The target is an HPr-rel-A system PqqD family protein from Alphaproteobacteria, possibly a single domain of it, and the binder is a nanobody.

Target sequence: MSSQIYRTDFPNQCRTHAIDGMTLIFHRPSGMTHFLDSPVPEMLALLGETPMSAAELSVSLCTRLEMPHDAEALAVVEARLAELIATGLVQAG

Starting nanobody, numbered sequentially rather than by an antibody scheme: QVQLQESGGGLVQAGGSLRLSCAASGTIFSKNIVGWYRQAPGKEREFVAAITSRGGTLYADSVKGRFTISRDNAKNTVYLQMNSLKPEDTAVYYCAVFLRRYSSMSTPAYWGQGTQVTVSS

Predicted structure:
């Protein structure tokens, strides 16, 4: 499981709007609406470009956000991925 | 216990105006994202407008320029001013409070009972 690949259909079938430092996402097939805080919109954008593992995603995310990559960054990414899977915005595999 | 009550719906001629209200108890609207949704018969519920805790507003493309969402924190009430109404706006309108479900995500958690808006040609 440590090499698990994650993927998303984002932004396909979704509309997004930036507001007050958050991102509103509409997932048209489910009718679900989410207000997302950083780093979740950035994670979805990266996974939408290419499927990747949590380790790869944490490196890419820190690069995009101009932050140092460390063990805390990976832990945050893993926690956010679990939440995104629970909502159906991200799939494992 | 959060309770939301919509009011202000009714029958109106195309081109007319209505103002919907959503009053809340058990939560403080000034601290939450509040949204309006609508559902026409045989269609999926769709987003109409939202107002954030910081006062930012967002509208669906179909209503932008015609509808205005606002909040009166003293009355713990959110409004939807609907102008230039069209028959396509006919629906049951619901208000919803977004709650933080996860550390970086908020989603609708409490819904009102809905108020019918009917726009006749």

The site has two main parts. The target's strands present Ile19, Met22, Leu24, Thr33 and Phe35 to the nanobody's CDR1, CDR2 and framework. Beside them, CDR3 follows the target from Thr33 to Asp37 and reaches a helix carrying Arg80, Glu83 and Thr87.

All structures and binding effects here are model predictions, not experimental findings. Each candidate makes substitutions in the nanobody and is compared with the parent, the best design so far. Substitutions carry forward only when a candidate becomes the parent.

## Candidate 1: Gly55Ser

Taken alone, the Gly55Ser variant is predicted to bind about as tightly as the parent. In CDR2, Gly55 only grazes the target's Asp20, and serine finds no lasting partner. Framework Tyr37 loses its packing against the target's Thr33, at little apparent cost.

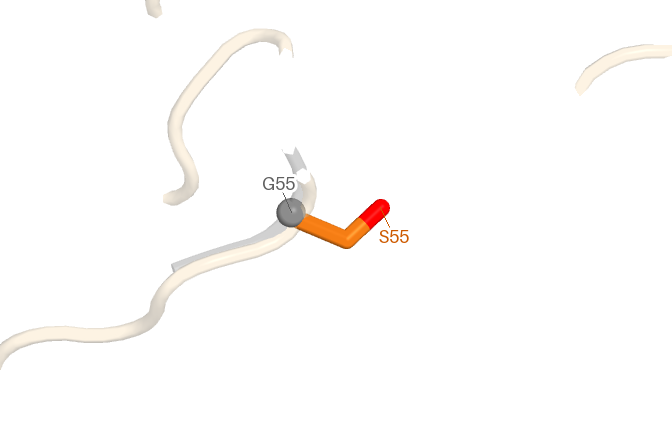
Gly55Ser, with no target residue near enough to draw; close-ups show the old side chain in gray, the new in orange and target residues in blue. The close-ups each come from a single predicted structure, whose polar contacts are dashed; the discussion ignores those that don't recur across predictions.

## Candidate 2: Thr52Asp

According to the structural model, Thr52Asp greatly decreases binding. Thr52 in CDR2 rests against the target's Ile19 and Met22 and hydrogen-bonds to Asp20. The variant cannot be placed reliably on the target. Aspartate probably suits neither the hydrophobic neighbors nor the negative charge of Asp20.

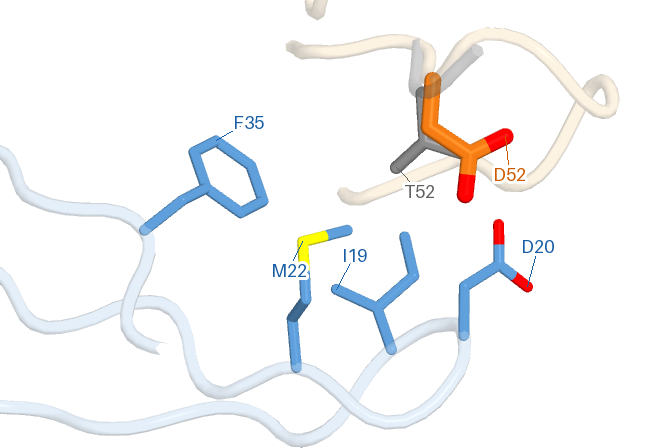
Thr52Asp laid onto the parent's pose, with target Ile19, Asp20, Met22 and Phe35.

## Candidate 3: Thr107Ser

The binder bearing Thr107Ser is expected to engage the target more tightly, and it becomes the parent. This CDR3 residue trades a hydrogen bond to the target's Thr33 backbone for one to His34. Shedding a methyl group may free the hydroxyl to find a better position. The gain comes despite framework Asp61 losing its salt bridge to the target's Arg15.

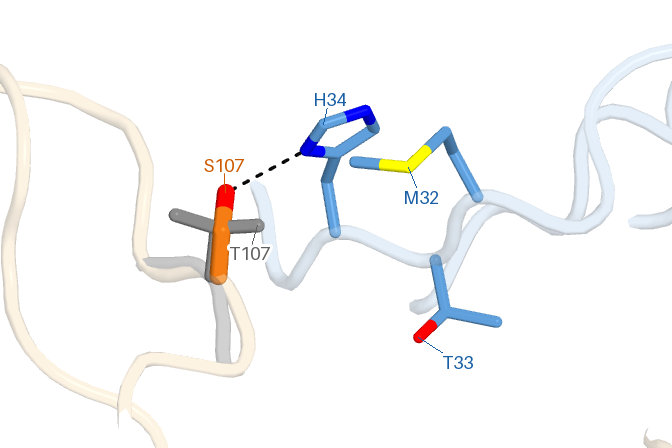
Thr107Ser, with target Met32, Thr33 and His34.

## Candidate 4: Arg100Met and Tyr102Lys

The model says that Arg100Met with Tyr102Lys severely weakens the interface. In the parent's CDR3, Arg100 forms a salt bridge with the target's Asp37, and Tyr102 lies against Glu83 and Thr87. With both the charge pair and the aromatic ring removed, no dependable pose emerges. Either loss could be responsible.

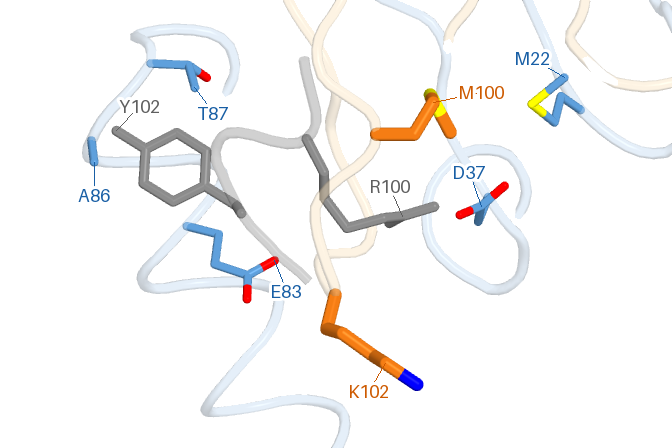
Arg100Met and Tyr102Lys laid onto the parent's pose, with target Asp37, Glu83 and Thr87 among the neighbors.

## Candidate 5: Ser103Pro

The predicted consequence of Ser103Pro is stronger binding, making this the new parent. Serine hydrogen-bonds to the target's Arg80 and Glu83, whereas proline only brushes them and Asp37. The contacts do not explain the gain. Proline restricts the backbone, so it may hold CDR3 in a shape suited to binding.

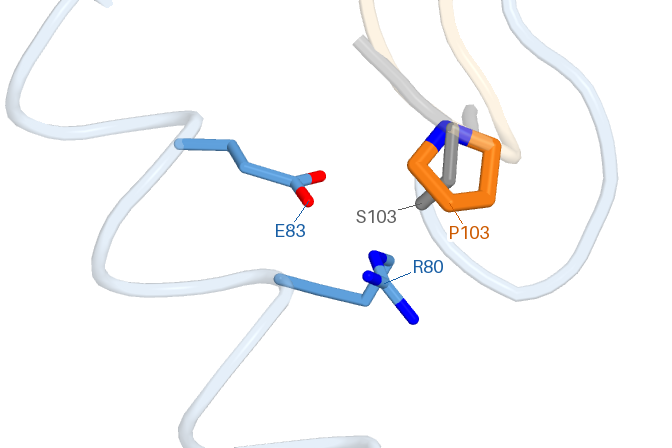
Ser103Pro, with target Arg80 and Glu83.

## Candidate 6: Ala50Ile and Ser104Thr

With Ala50Ile and Ser104Thr, predicted affinity worsens. In CDR2, isoleucine reaches the target's Leu24 and Phe35, where alanine hardly meets Phe35. In CDR3, threonine keeps the backbone hydrogen bond to Asp37 but exchanges packing on Val40 for Arg80.

Meanwhile, the nanobody's Ile33, Tyr37 and Phe47 lose packing against the target's Met22, Thr33 and Leu24, respectively. Added bulk may displace these neighbors, though neither substitution can be singled out.

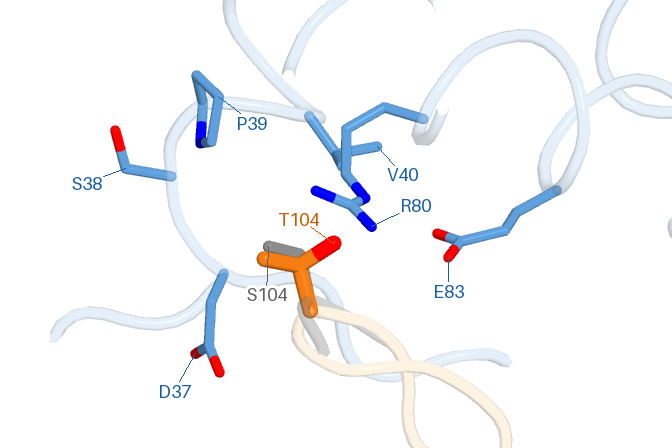
Ser104Thr, with nearby target residues including Asp37, Val40 and Arg80.

## Candidate 7: Met105Leu

Taken alone, the Met105Leu variant may well bind far less tightly than the parent. Met105 in CDR3 sits among the target's His34, Leu36 and Thr87, and leucine keeps only the latter two. Both side chains are hydrophobic, so shape probably matters: methionine is longer, unbranched and more flexible.

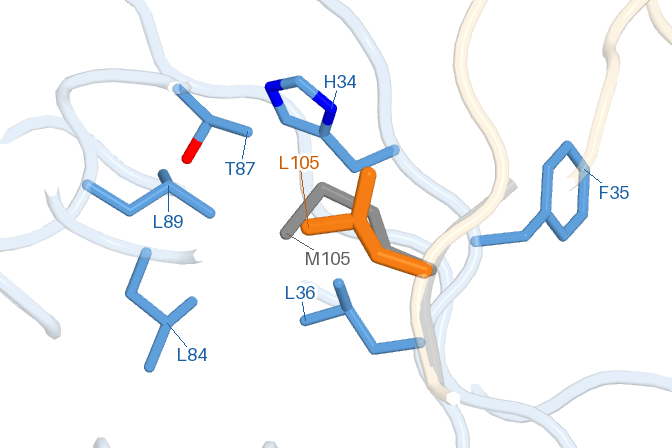
Met105Leu, with nearby target residues including His34, Leu36 and Thr87.

## Candidate 8: Leu58Val

According to the structural model, Leu58Val increases binding, and the candidate replaces the parent. This CDR2 position retains contact with the target's His17 and Leu24 and adds Ile19. The shorter, beta-branched valine may nestle more closely against the strands.

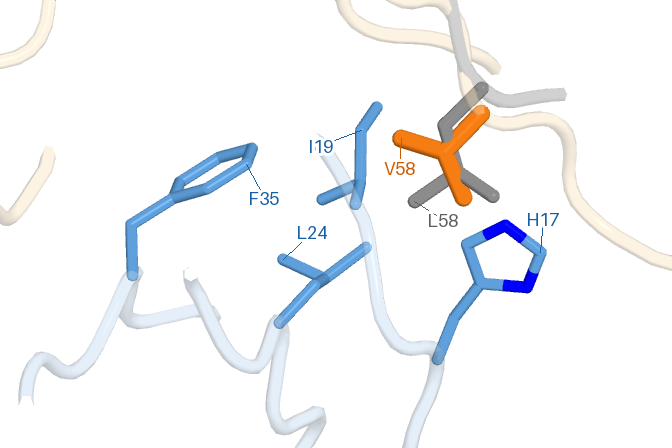
Leu58Val, with target His17, Ile19, Leu24 and Phe35.

## Candidate 9: Pro103Glu

The binder bearing Pro103Glu is expected to engage the target less tightly than the parent. Both residues lie against the target's Arg80, and glutamate forms no salt bridge despite the opposite charge. The result fits the idea that proline helps by constraining CDR3.

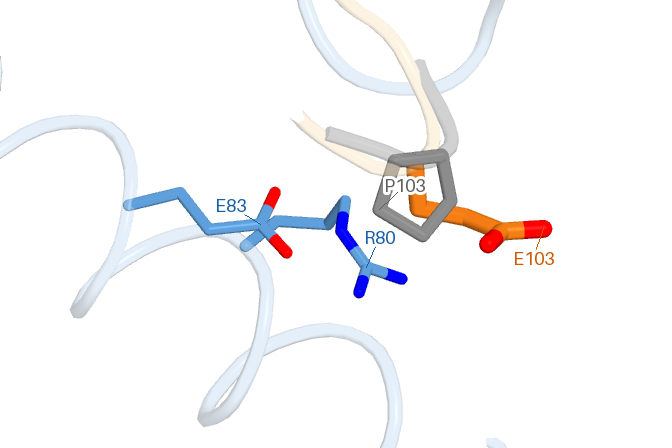
Pro103Glu, with target Arg80 and Glu83.

## Candidate 10: Arg54Trp

The model says that Arg54Trp weakens the interface. Arg54 in CDR2 packs against the target's Asp20, while tryptophan only skims Asp20 and Met22. A flexible, positive side chain probably suits this acidic loop better than a rigid ring does.

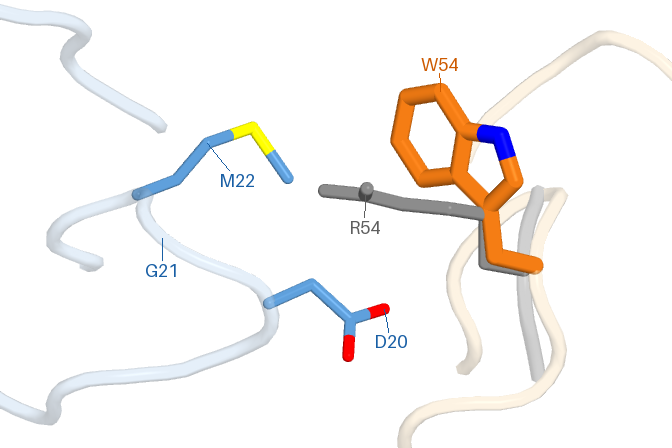
Arg54Trp, with target Asp20, Gly21 and Met22.

## Candidate 11: Tyr102Glu

The predicted consequence of Tyr102Glu is much weaker binding. Tyrosine covers the target's Glu83 and Thr87. Glutamate loses Thr87 and brings a negative charge close to Glu83, and new packing between framework Phe47 and the target's Phe26 does not compensate.

Repulsion is a likely contributor. Lysine here also accompanied a large predicted loss, albeit alongside Arg100Met, so the ring itself may matter too.

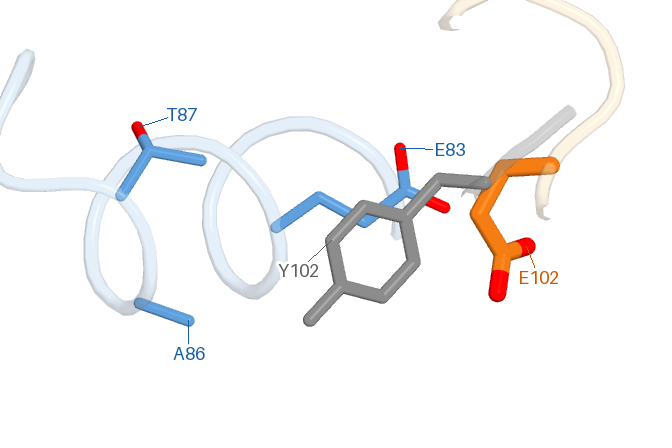
Tyr102Glu, with target Glu83, Ala86 and Thr87.

## Candidate 12: Ile33Tyr and Ala50Val

With Ile33Tyr and Ala50Val, predicted affinity is roughly maintained, and the parent stays. Tyr33 in CDR1 meets the target's Met22 and Phe35 as isoleucine does, and Val50 remains on Phe35. Nearby, the nanobody's Thr52 shifts from Met22 to Phe35, and Gly56 loses its backbone hydrogen bond to Asp20. The larger pair seems to be accommodated without net benefit.

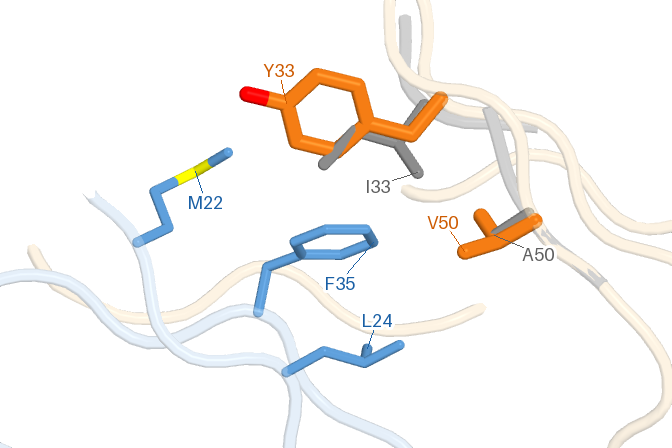
Ile33Tyr and Ala50Val, with target Met22, Leu24 and Phe35.

## Candidate 13: Pro108Arg

Taken alone, the Pro108Arg variant may well bind far less tightly than the parent. Pro108 in CDR3 lightly touches the target's Met32 and Thr33, and arginine holds no stable contact.

Elsewhere, the nanobody's Val58, Pro103 and Ser104 lose packing against the target's Leu24, Arg80 and Asp37, respectively. Framework Tyr37 gains Phe26, and Glu44 gains a salt bridge to Arg28. Such scattered changes suggest that proline supports the loop and, through it, the whole pose.

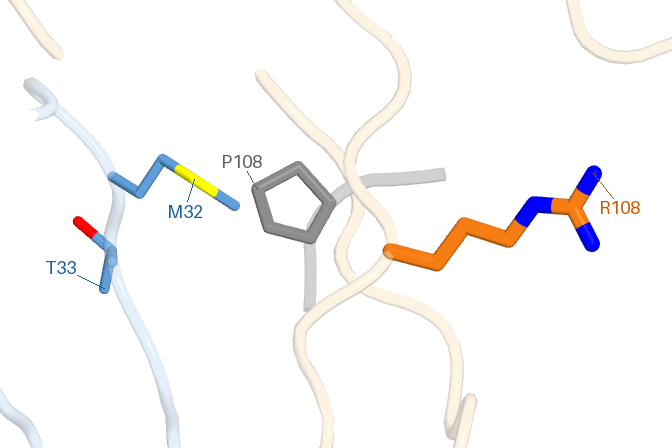
Pro108Arg, with target Met32 and Thr33.

## Candidate 14: Gly56Ser and Arg101Tyr

According to the structural model, Gly56Ser with Arg101Tyr decreases binding. In CDR2, serine replaces glycine's backbone hydrogen bond to the target's Asp20 with its own bond and adds packing on Ile19. In CDR3, tyrosine loses arginine's faint contact with Ala86 and Thr87. These contacts do not clearly explain the decline, and the two effects cannot be separated.

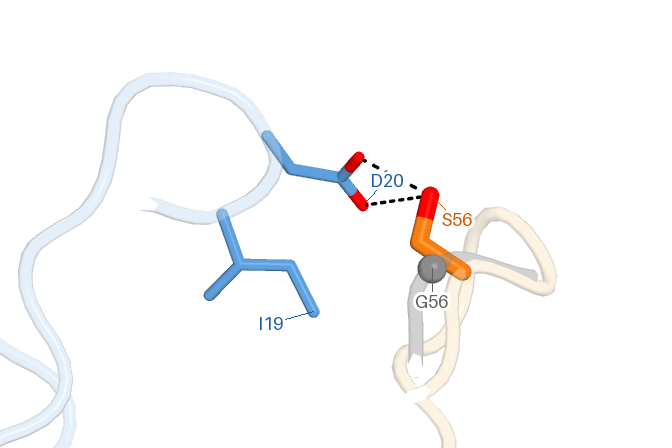
Gly56Ser, with target Ile19 and Asp20.

## Candidate 15: Thr57Val and Pro103Tyr

The binder bearing Thr57Val and Pro103Tyr is expected to engage the target much less tightly. Thr57 in CDR2 grazes the target's His17 and Ile19, and valine grazes only Ile19. Tyr103 keeps Arg80 and adds a backbone hydrogen bond to Glu83, while framework Phe47 gains Phe26. Losing proline's constraint could outweigh these additions, but Thr57Val may also contribute.

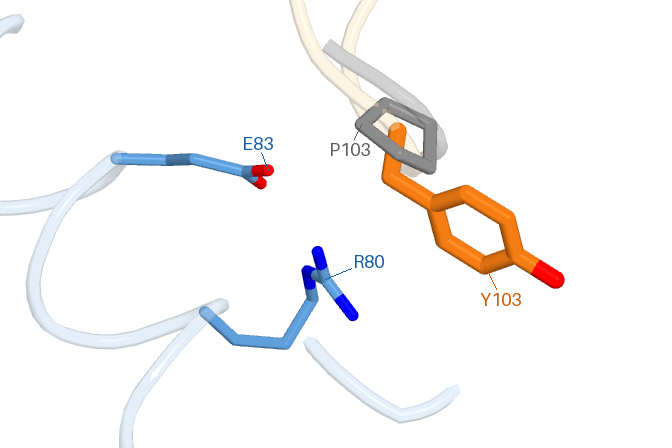
Pro103Tyr, with target Arg80 and Glu83.

## Candidate 16: Phe98Val and Ser106Lys

The model says that Phe98Val with Ser106Lys, both in CDR3, strengthens the interface, so the pair enters the parent. Valine keeps the target's Phe35 but gives up Thr33. Lysine preserves the backbone-to-backbone hydrogen bond with Phe35.

Framework Glu44 and Phe47 gain packing on the target's Pro29 and Phe26. Thr52 loses Met22, Ser104 loses Val40, and Gly56 loses its bond to Asp20. The nanobody may settle into a better overall fit, but neither substitution can be credited alone.

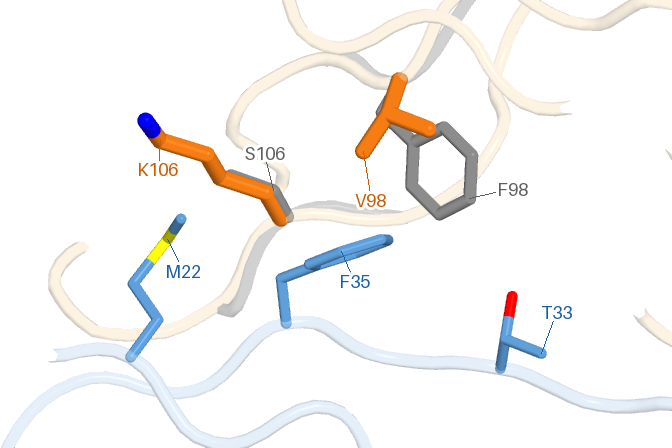
Phe98Val and Ser106Lys, with target Met22, Thr33 and Phe35.

## Candidate 17: Tyr59His

The predicted consequence of Tyr59His is essentially unchanged binding, and the parent is retained. Either ring at this CDR2 position makes only glancing contact with the target's His17, so the exchange probably has little to disturb.

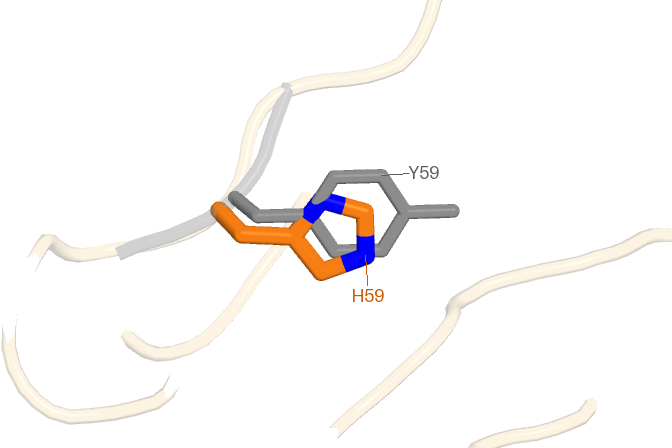
Tyr59His, with no target residue near enough to draw.

## What the target wants

The best design is candidate 16, which carries Leu58Val, Phe98Val, Ser103Pro, Ser106Lys and Thr107Ser. It is predicted to bind far better than the starting nanobody, with a confidently modeled interface.

Final sequence: QVQLQESGGGLVQAGGSLRLSCAASGTIFSKNIVGWYRQAPGKEREFVAAITSRGGTVYADSVKGRFTISRDNAKNTVYLQMNSLKPEDTAVYYCAVVLRRYPSMKSPAYWGQGTQVTVSS

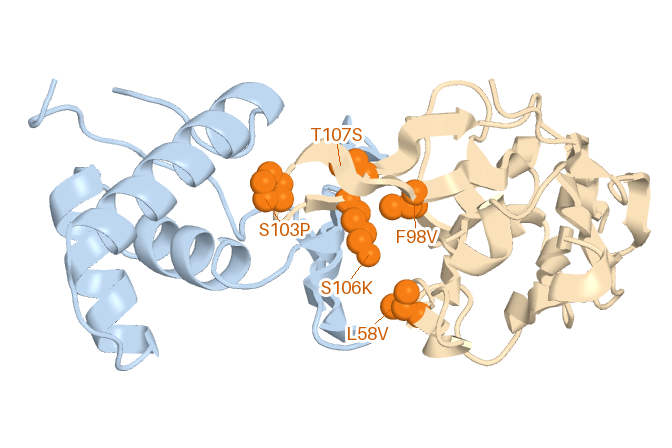
The final complex, with the target in pale blue, the nanobody in pale orange and side chains that differ from the start as orange spheres.

On the target's strands, the predictions favor closely fitting hydrophobic side chains. The nanobody's Ile33, Ala50 and Val98 meet Phe35, while framework Phe47 and the compact Val58 meet Leu24. Framework Tyr37 and Asp61 add polar links to Thr33 and Arg15. Near the target's Asp20, the favored residues are the small, neutral Thr52 and the positive Arg54.

In CDR3, the backbone at positions 104 and 106 pairs with the target's Asp37 and Phe35. Around that pairing, the predictions favor flexible Met105 and small, polar Ser107 at His34, aromatic Tyr102 on the helix, and prolines at 103 and 108. Arg100 supplies a positive partner for Asp37, though it is never tested alone.

The predictions argue against acidic side chains facing the target's Asp20 or Glu83, against leucine at 105, and against replacing either proline. They also show no net reward for the added bulk tried around Phe35. For this target, fit and loop shape appear to matter more than extra contacts.